# Side-chain choices in a minibinder for ribosomal protein uL10

The binder covered an extended surface of the large ribosomal subunit protein uL10 from Gammaproteobacteria, running from a region of strands and loops, past a cluster of charged residues, and along leucine-rich helices. It was a 74-residue minibinder that met this surface with two helices. All structures and binding outcomes described here were computed, not measured.

Target sequence: MALRLEDKKALVAEVNEVAANALSAIAAEYRGMTVAQMTEFRAKARSEGVYVRVVKNTLAKRAIDGTEFECLADSLTGPIILAFSTEDPGSAARVVKEFSEDCEDLVTQVIAIGGEVYPSSDLDRLARLPTLDQARAKLLGLLQAPAGKFVRTIAEPQAKLVRLLAAHRDQQPAA

Starting binder sequence: SLLMETRELIVELKDRRRATKIEISILRAFIRKDGDSEENRELVAIFREFKGELQQDYAAYEDWLRQAQELEAQ

This is the structural model for those sequences.
Amino acid sequence: MALRLEDKKALVAEVNEVAANALSAIAAEYRGMTVAQMTEFRAKARSEGVYVRVVKNTLAKRAIDGTEFECLADSLTGPIILAFSTEDPGSAARVVKEFSEDCEDLVTQVIAIGGEVYPSSDLDRLARLPTLDQARAKLLGLLQAPAGKFVRTIAEPQAKLVRLLAAHRDQQPAA
Amino acid sequence: SLLMETRELIVELKDRRRATKIEISILRAFIRKDGDSEENRELVAIFREFKGELQQDYAAYEDWLRQAQELEAQ
């Protein structure tokens, strides 16, 4: 049975409030999931602090309007389920990744974080993110050390580029 | 071969750029969530400093990727 206008407004308002406070979002395809699988997925999401809602694209676009996740609007296709991380940025990705290993019908369509859209190939990367408390602890530990700057390995690809530029130059005929 | 090495570097630079962009996005979310809290003002300042460092890395990867792609096209 189709939702009444008042029910649609309530749904949009509920999802908008969640989206306004969420850290990341995943839009996934869910066609073919059984009622038992959907019930299990919702239970897993609740246990991890992930808000999950099946929403038609037109209502989803209204619900994310004015939030960091409005960037998703142009990427949504077909019937979708929205999963919002509310406690840490990786929780939705972990839940979706773990469940999709046992359920082929749950297929990540697109990911949004920080106002940017990412392809489904980034799902594993997001699932491995530290929690907020872990990130805070790591950064505070760096501050308390006298030589506590984070060491980055950015020099390695730079050295490779410089070598390749030199090698190409040595092979070029004089212009 | 030199062309194969150039293509491998392009793949690596794209991956590093994407990873850095995700990290920047995460720090933006942390700053937004904690930025109104007086108890977290020092921590948020650290997040902003680290985000600034990552933005410099992102810009470097973009420049190096452009150069590597130009080299591949030759």
């Amino acid at each position: 049975m189709a939702l009444r206008l008042e029910d649609k407004k309530a749904l949009v308002a509920e999802v908008n409030e969640v989206a306004a406070n969420a850290l990341s979002a995943i839009a996934a395809e869910y066609r073919g999931m059984t009622v038992a699988q959907m019930t299990e997925f919702r239970a897993k999401a609740r246990s991890e602090g992930v808000y999950v809602r099946v929403v038609k694209n037109t209502l989803a676009k209204r619900a994310i309007d004015g939030t960091e996740f409005e960037c998703l609007a142009d990427s949504l296709t077909g019937p979708i389920i929205l999963a919002f991380s509310t406690e840490d940025p990786g929780s939705a990705a972990r839940v979706v990744k773990e469940f999709s290993e046992d359920c082929e019908d749950l297929v990540t369509q697109v990911i949004a974080i920080g106002g940017e859209v990412y392809p489904s190939s980034d799902l594993d990367r997001l699932a491995r993110l530290p929690t907020l408390d872990q990130a805070r602890a790591k950064l505070l530990g760096l501050l308390q050390a006298p030589a506590g700057k984070f060491v980055r390995t950015i020099a390695e690809p730079q050295a490779k580029l410089v070598r390749l530029l030199a090698a190409h130059r040595d092979q070029q005929p004089a212009a | 071969s030199l062309l194969m090495e150039t293509r491998e570097l392009i793949v690596e630079l794209k991956d590093r750029r994407r990873a850095t962009k995700i990290e920047i996005s995460i720090l933006r979310a942390f700053i937004r969530k904690d930025g109104d809290s007086e108890e977290n003002r020092e921590l948020v300042a650290i997040f902003r400093e680290f985000k600034g460092e990552l933005q410099q890395d992102y810009a470097a990867y973009e420049d190096w990727l452009r150069q590597a792609q130009e080299l591949e096209a030759q």

Each design was made from the current lead, initially the starting binder, and compared with it. Mutations always refer to the binder.

## 1. D15S and A19D

Binder D15 formed a salt bridge with target R125, and binder A19 rested against the same arginine. Together, D15S and A19D made for an essentially unchanged binder in the prediction. S15 kept only a glancing contact, while D19 took over the salt bridge. Moving the charge one helical turn probably traded one ion pair for an equivalent one. Neither mutation was kept.

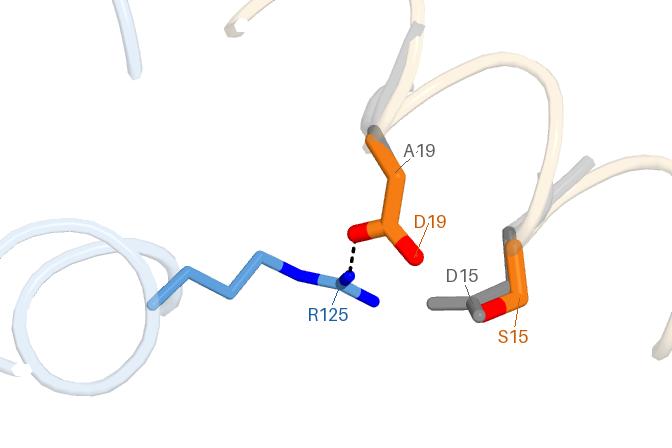
D15S and A19D beside target R125, with old side chains in gray, new ones in orange and target residues in blue. The close-ups each come from a single predicted structure, whose polar contacts are dashed; the description keeps to bonds found in a majority of the models.

## 2. R28Q

Binder R28 donated a hydrogen bond to the backbone of target G114. The predicted binding outlook for R28Q was neutral, and the lead stood. Q28 only grazed G114, suggesting that the lost bond had contributed little.

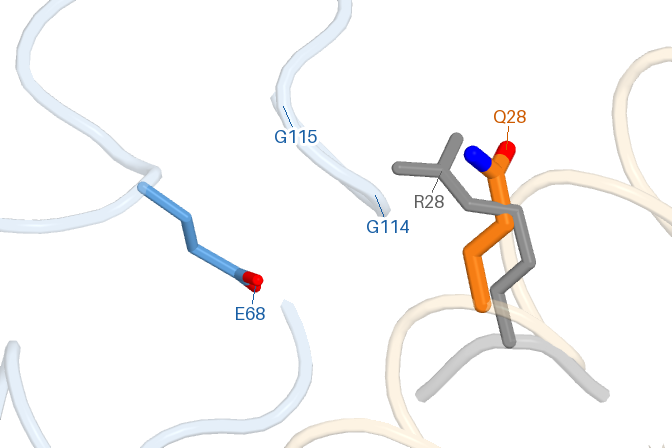
R28Q with target E68, G114 and G115.

## 3. L2N and N40H

Binder L2 lay against target A167 and H168, while binder N40 scarcely reached target R136. The variant carrying L2N and N40H had a predicted affinity similar to that of the current lead and was set aside. Both new residues made only faint contacts, and binder K21 and S25 lost their hydrogen bonds to target Y118. The two mutated positions appeared peripheral.

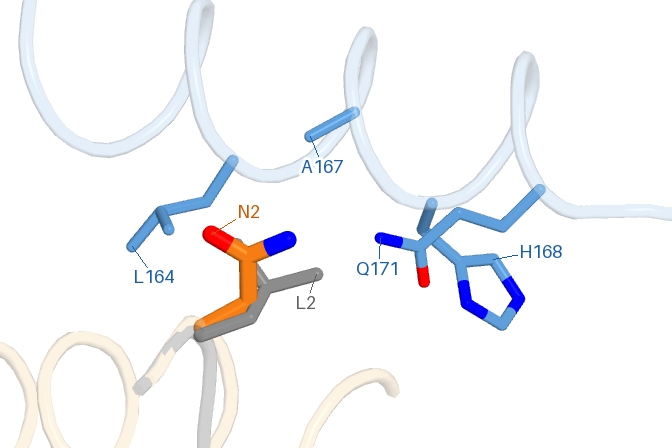
L2N with target L164, A167, H168 and Q171.

## 4. I46L

In the second helix, binder I46 touched target L143. I46L left predicted binding about the same and was not retained. Leucine met the same partner, so this contact seemed to accept either shape of aliphatic side chain.

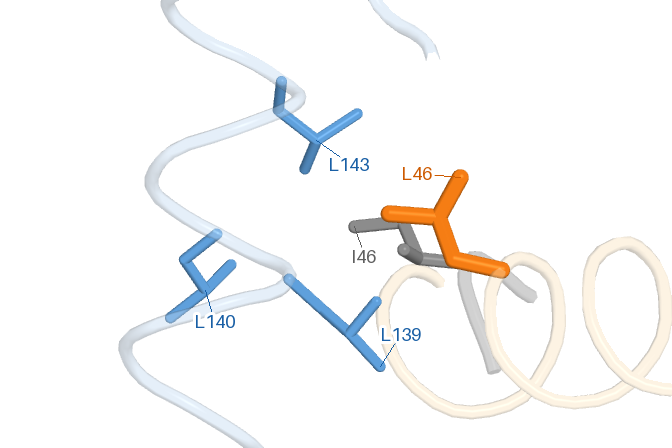
I46L with target L139, L140 and L143.

## 5. K21R

Binder K21 formed a salt bridge with target E116 and met target Y118 through packing and a backbone hydrogen bond. The computed outlook for K21R was neutral, so lysine stayed. Arginine preserved the salt bridge and the contact with Y118, though not the backbone bond, and binder S25 gained a hydrogen bond to E116. Either positive residue apparently served.

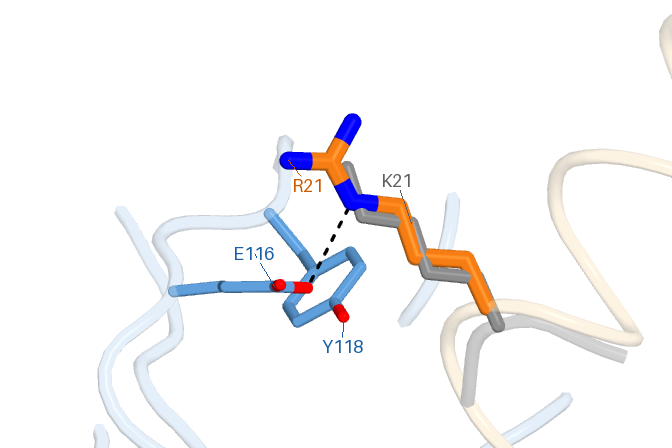
K21R with target E116 and Y118.

## 6. I26M

Binder I26 sat among target P89, I113 and L129. The I26M variant had a far higher predicted affinity and became the current lead. Methionine kept P89 and L129 but exchanged I113 for target P130. Binder I22 also gained contact with L129, while binder L13 lost contact with target P157. The longer, unbranched side chain probably fitted this nonpolar patch better, extending where isoleucine could not.

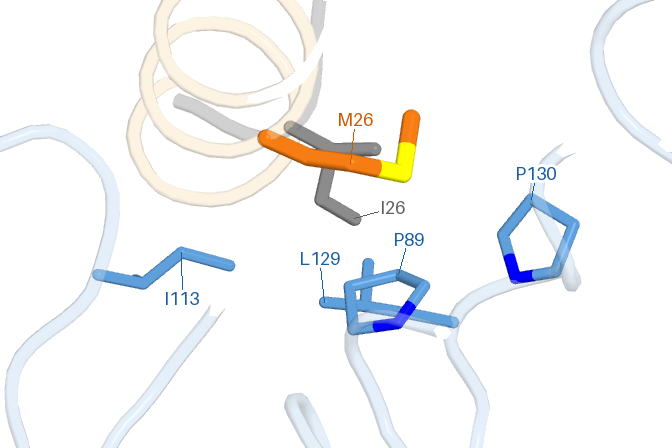
I26M with target P89, I113, L129 and P130.

## 7. Y61A

Binder Y61 leaned on target I154. Y61A made for a binder of much the same predicted strength and was not adopted. Alanine hardly reached I154, and packing was also lost between binder I22 and target L126, and between binder F50 and target F150. The ring may have been dispensable because other binder residues also covered I154.

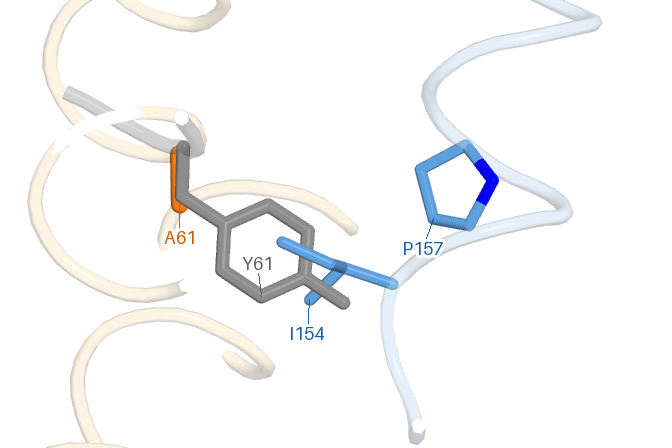
Y61A with target I154 and P157.

## 8. M26V

Binder M26 contacted target P89, L129 and P130. The predicted binding outlook for M26V was negative, so methionine remained. Valine touched target P89, I113 and L129, as isoleucine had, and binder I22 lost contact with target L126. Both beta-branched residues missed P130, supporting the inference that reach and flexibility mattered here.

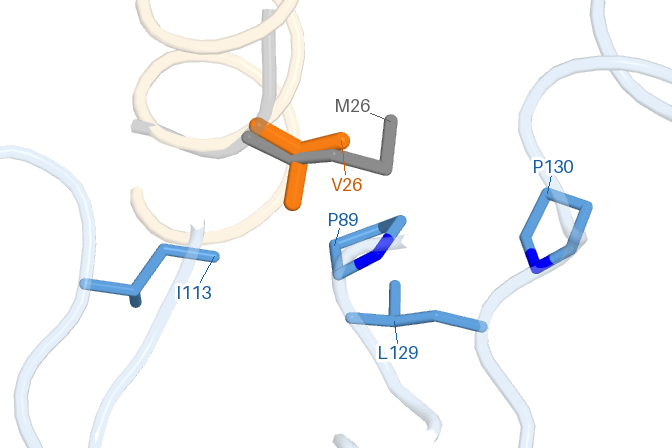
M26V with target P89, I113, L129 and P130.

## 9. S25D

Binder S25 nestled against target I113 and Y118 and was hydrogen-bonded to the latter. The S25D variant had a lower predicted affinity than the current lead and was dropped. Aspartate touched target I113 and G114 but lost Y118. Since design 3 had tolerated losing that hydrogen bond, the likelier cost was placing a negative charge against nonpolar I113 and near target E116.

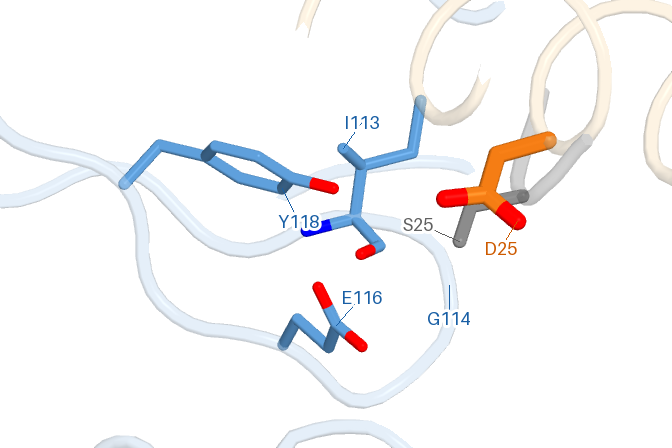
S25D with target I113, G114, E116 and Y118.

## 10. A19I

In the current lead, binder A19 only brushed target R125. A19I made for a worse predicted binder and was discarded. Isoleucine packed against R125, and binder L43 gained contact with target L140, so the contacts did not explain the decline. A bulky nonpolar group may have suited these charged surroundings poorly.

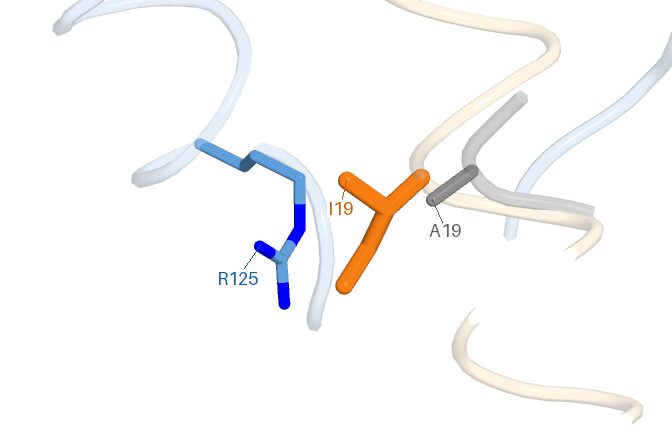
A19I beside target R125.

## 11. F50M

Binder F50 lay across target L139 and F150. The modelled outlook for F50M was neutral, and the lead was unchanged. Methionine kept both partners, while binder K33 and D34 picked up contacts with target L132. An aromatic ring seemed unnecessary at this position.

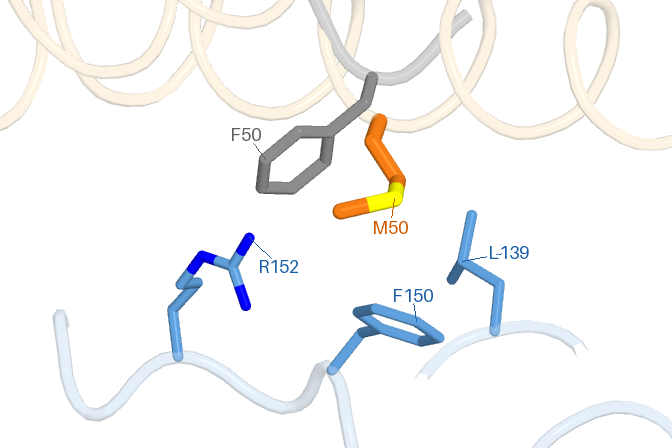
F50M with target L139, F150 and R152.

## 12. R18Q

Binder R18 formed a salt bridge with target D122 and also touched target Y118 and R125. The R18Q variant had a higher predicted affinity and became the current lead, carrying I26M with it. Glutamine hydrogen-bonded to D122 and still lay against R125. It probably relieved repulsion between the two arginines while keeping a polar partner for D122. Other contacts shifted too, including a gained salt bridge between binder E5 and target R163.

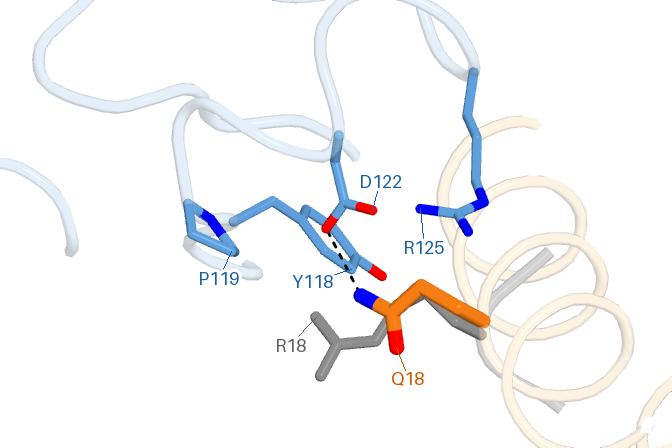
R18Q with target Y118, P119, D122 and R125.

## 13. A19D and D34L

Binder A19 and D34 made only marginal contact with target R125 and L132, respectively. Together, A19D and D34L made for a better predicted binder, and both entered the current lead. D19 formed a salt bridge with R125, L34 settled against L132, and binder I22 gained contacts with target I113, Y118 and L126.

Each new side chain matched its partner's chemistry, but neither mutation was tested alone, so neither could take the credit. Unlike in design 1, binder D15 was still present, and D19 may have supplemented its attraction to R125.

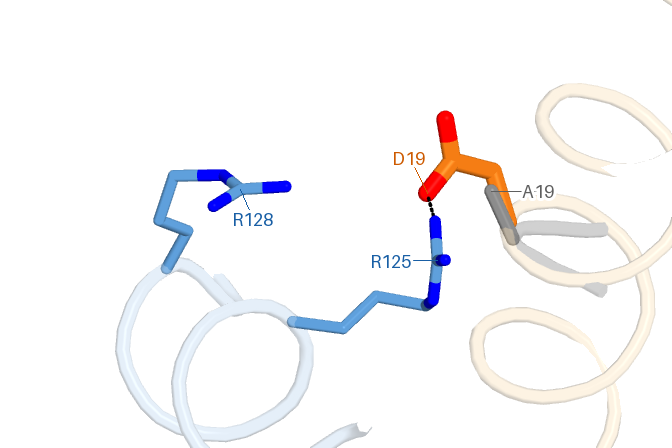
A19D with target R125 and R128.

## 14. R32F

Binder R32 formed a salt bridge with target E68 and hydrogen bonds to the backbone of target A20 and A22. The predicted outlook for R32F was neutral, and arginine stayed. Phenylalanine retained only packing against E68. The polar bonds may have done little more than repay the cost of removing water from the charged groups.

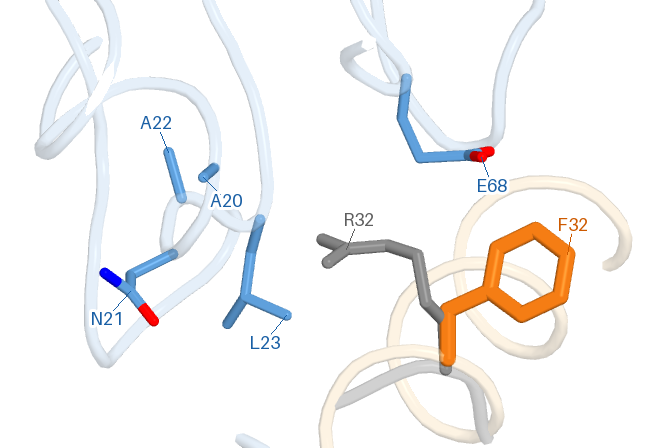
R32F with target A20, N21, A22, L23 and E68.

## 15. F50A and W64M

Binder F50 touched target L139 and L142, and binder W64 covered target I154, Q158 and L161. The variant with F50A and W64M had a predicted affinity similar to that of the current lead and was not kept. A50 retained L139, and M64 retained all of tryptophan's partners. As in design 11, a smaller nonpolar surface appeared sufficient.

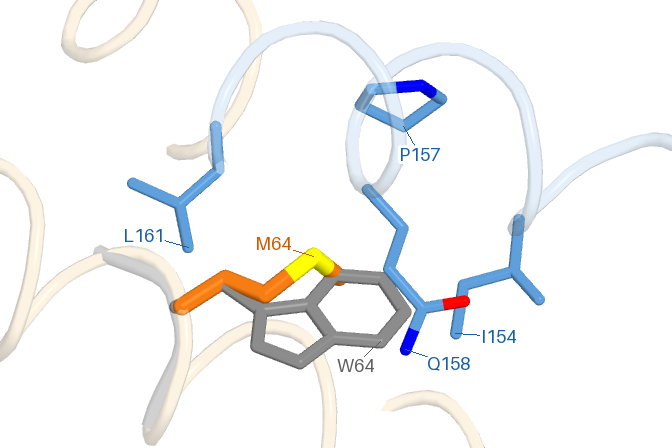
W64M with target I154, P157, Q158 and L161.

## The final binder

The best overall was design 13, which carried R18Q, A19D, I26M and D34L. It was predicted to bind far better than the starting binder, and its interface was modelled with confidence.

Final sequence: SLLMETRELIVELKDRRQDTKIEISMLRAFIRKLGDSEENRELVAIFREFKGELQQDYAAYEDWLRQAQELEAQ

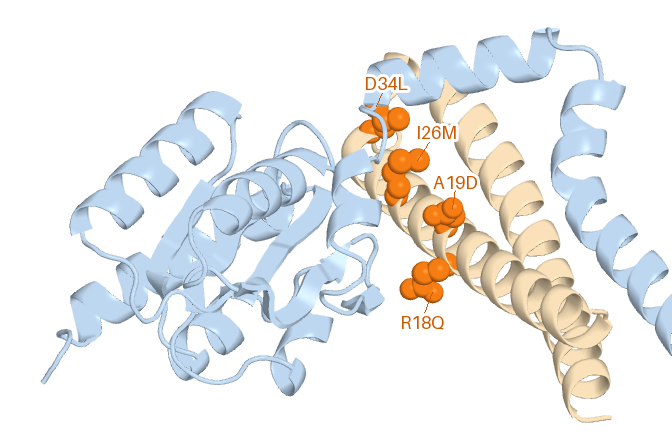
The final complex, with the target in pale blue, the binder in pale orange and side chains that differ from the start as orange spheres.

## What this target wants from a binder

The predictions responded most to the binder's first helix. Above all, they favored a long, flexible methionine at position 26, against target P89, L129 and P130. They also favored neutral glutamine at 18, beside target D122 and R125, and small, uncharged serine at 25. Aspartate at 19 and leucine at 34 were favored as a pair, facing target R125 and L132.

The second helix supplied broad nonpolar packing, but the substitutions tried at binder positions 46, 50, 61 and 64 made little predicted difference. The choices to avoid, according to the predictions, were isoleucine or valine at 26, aspartate at 25, isoleucine at 19 and arginine at 18.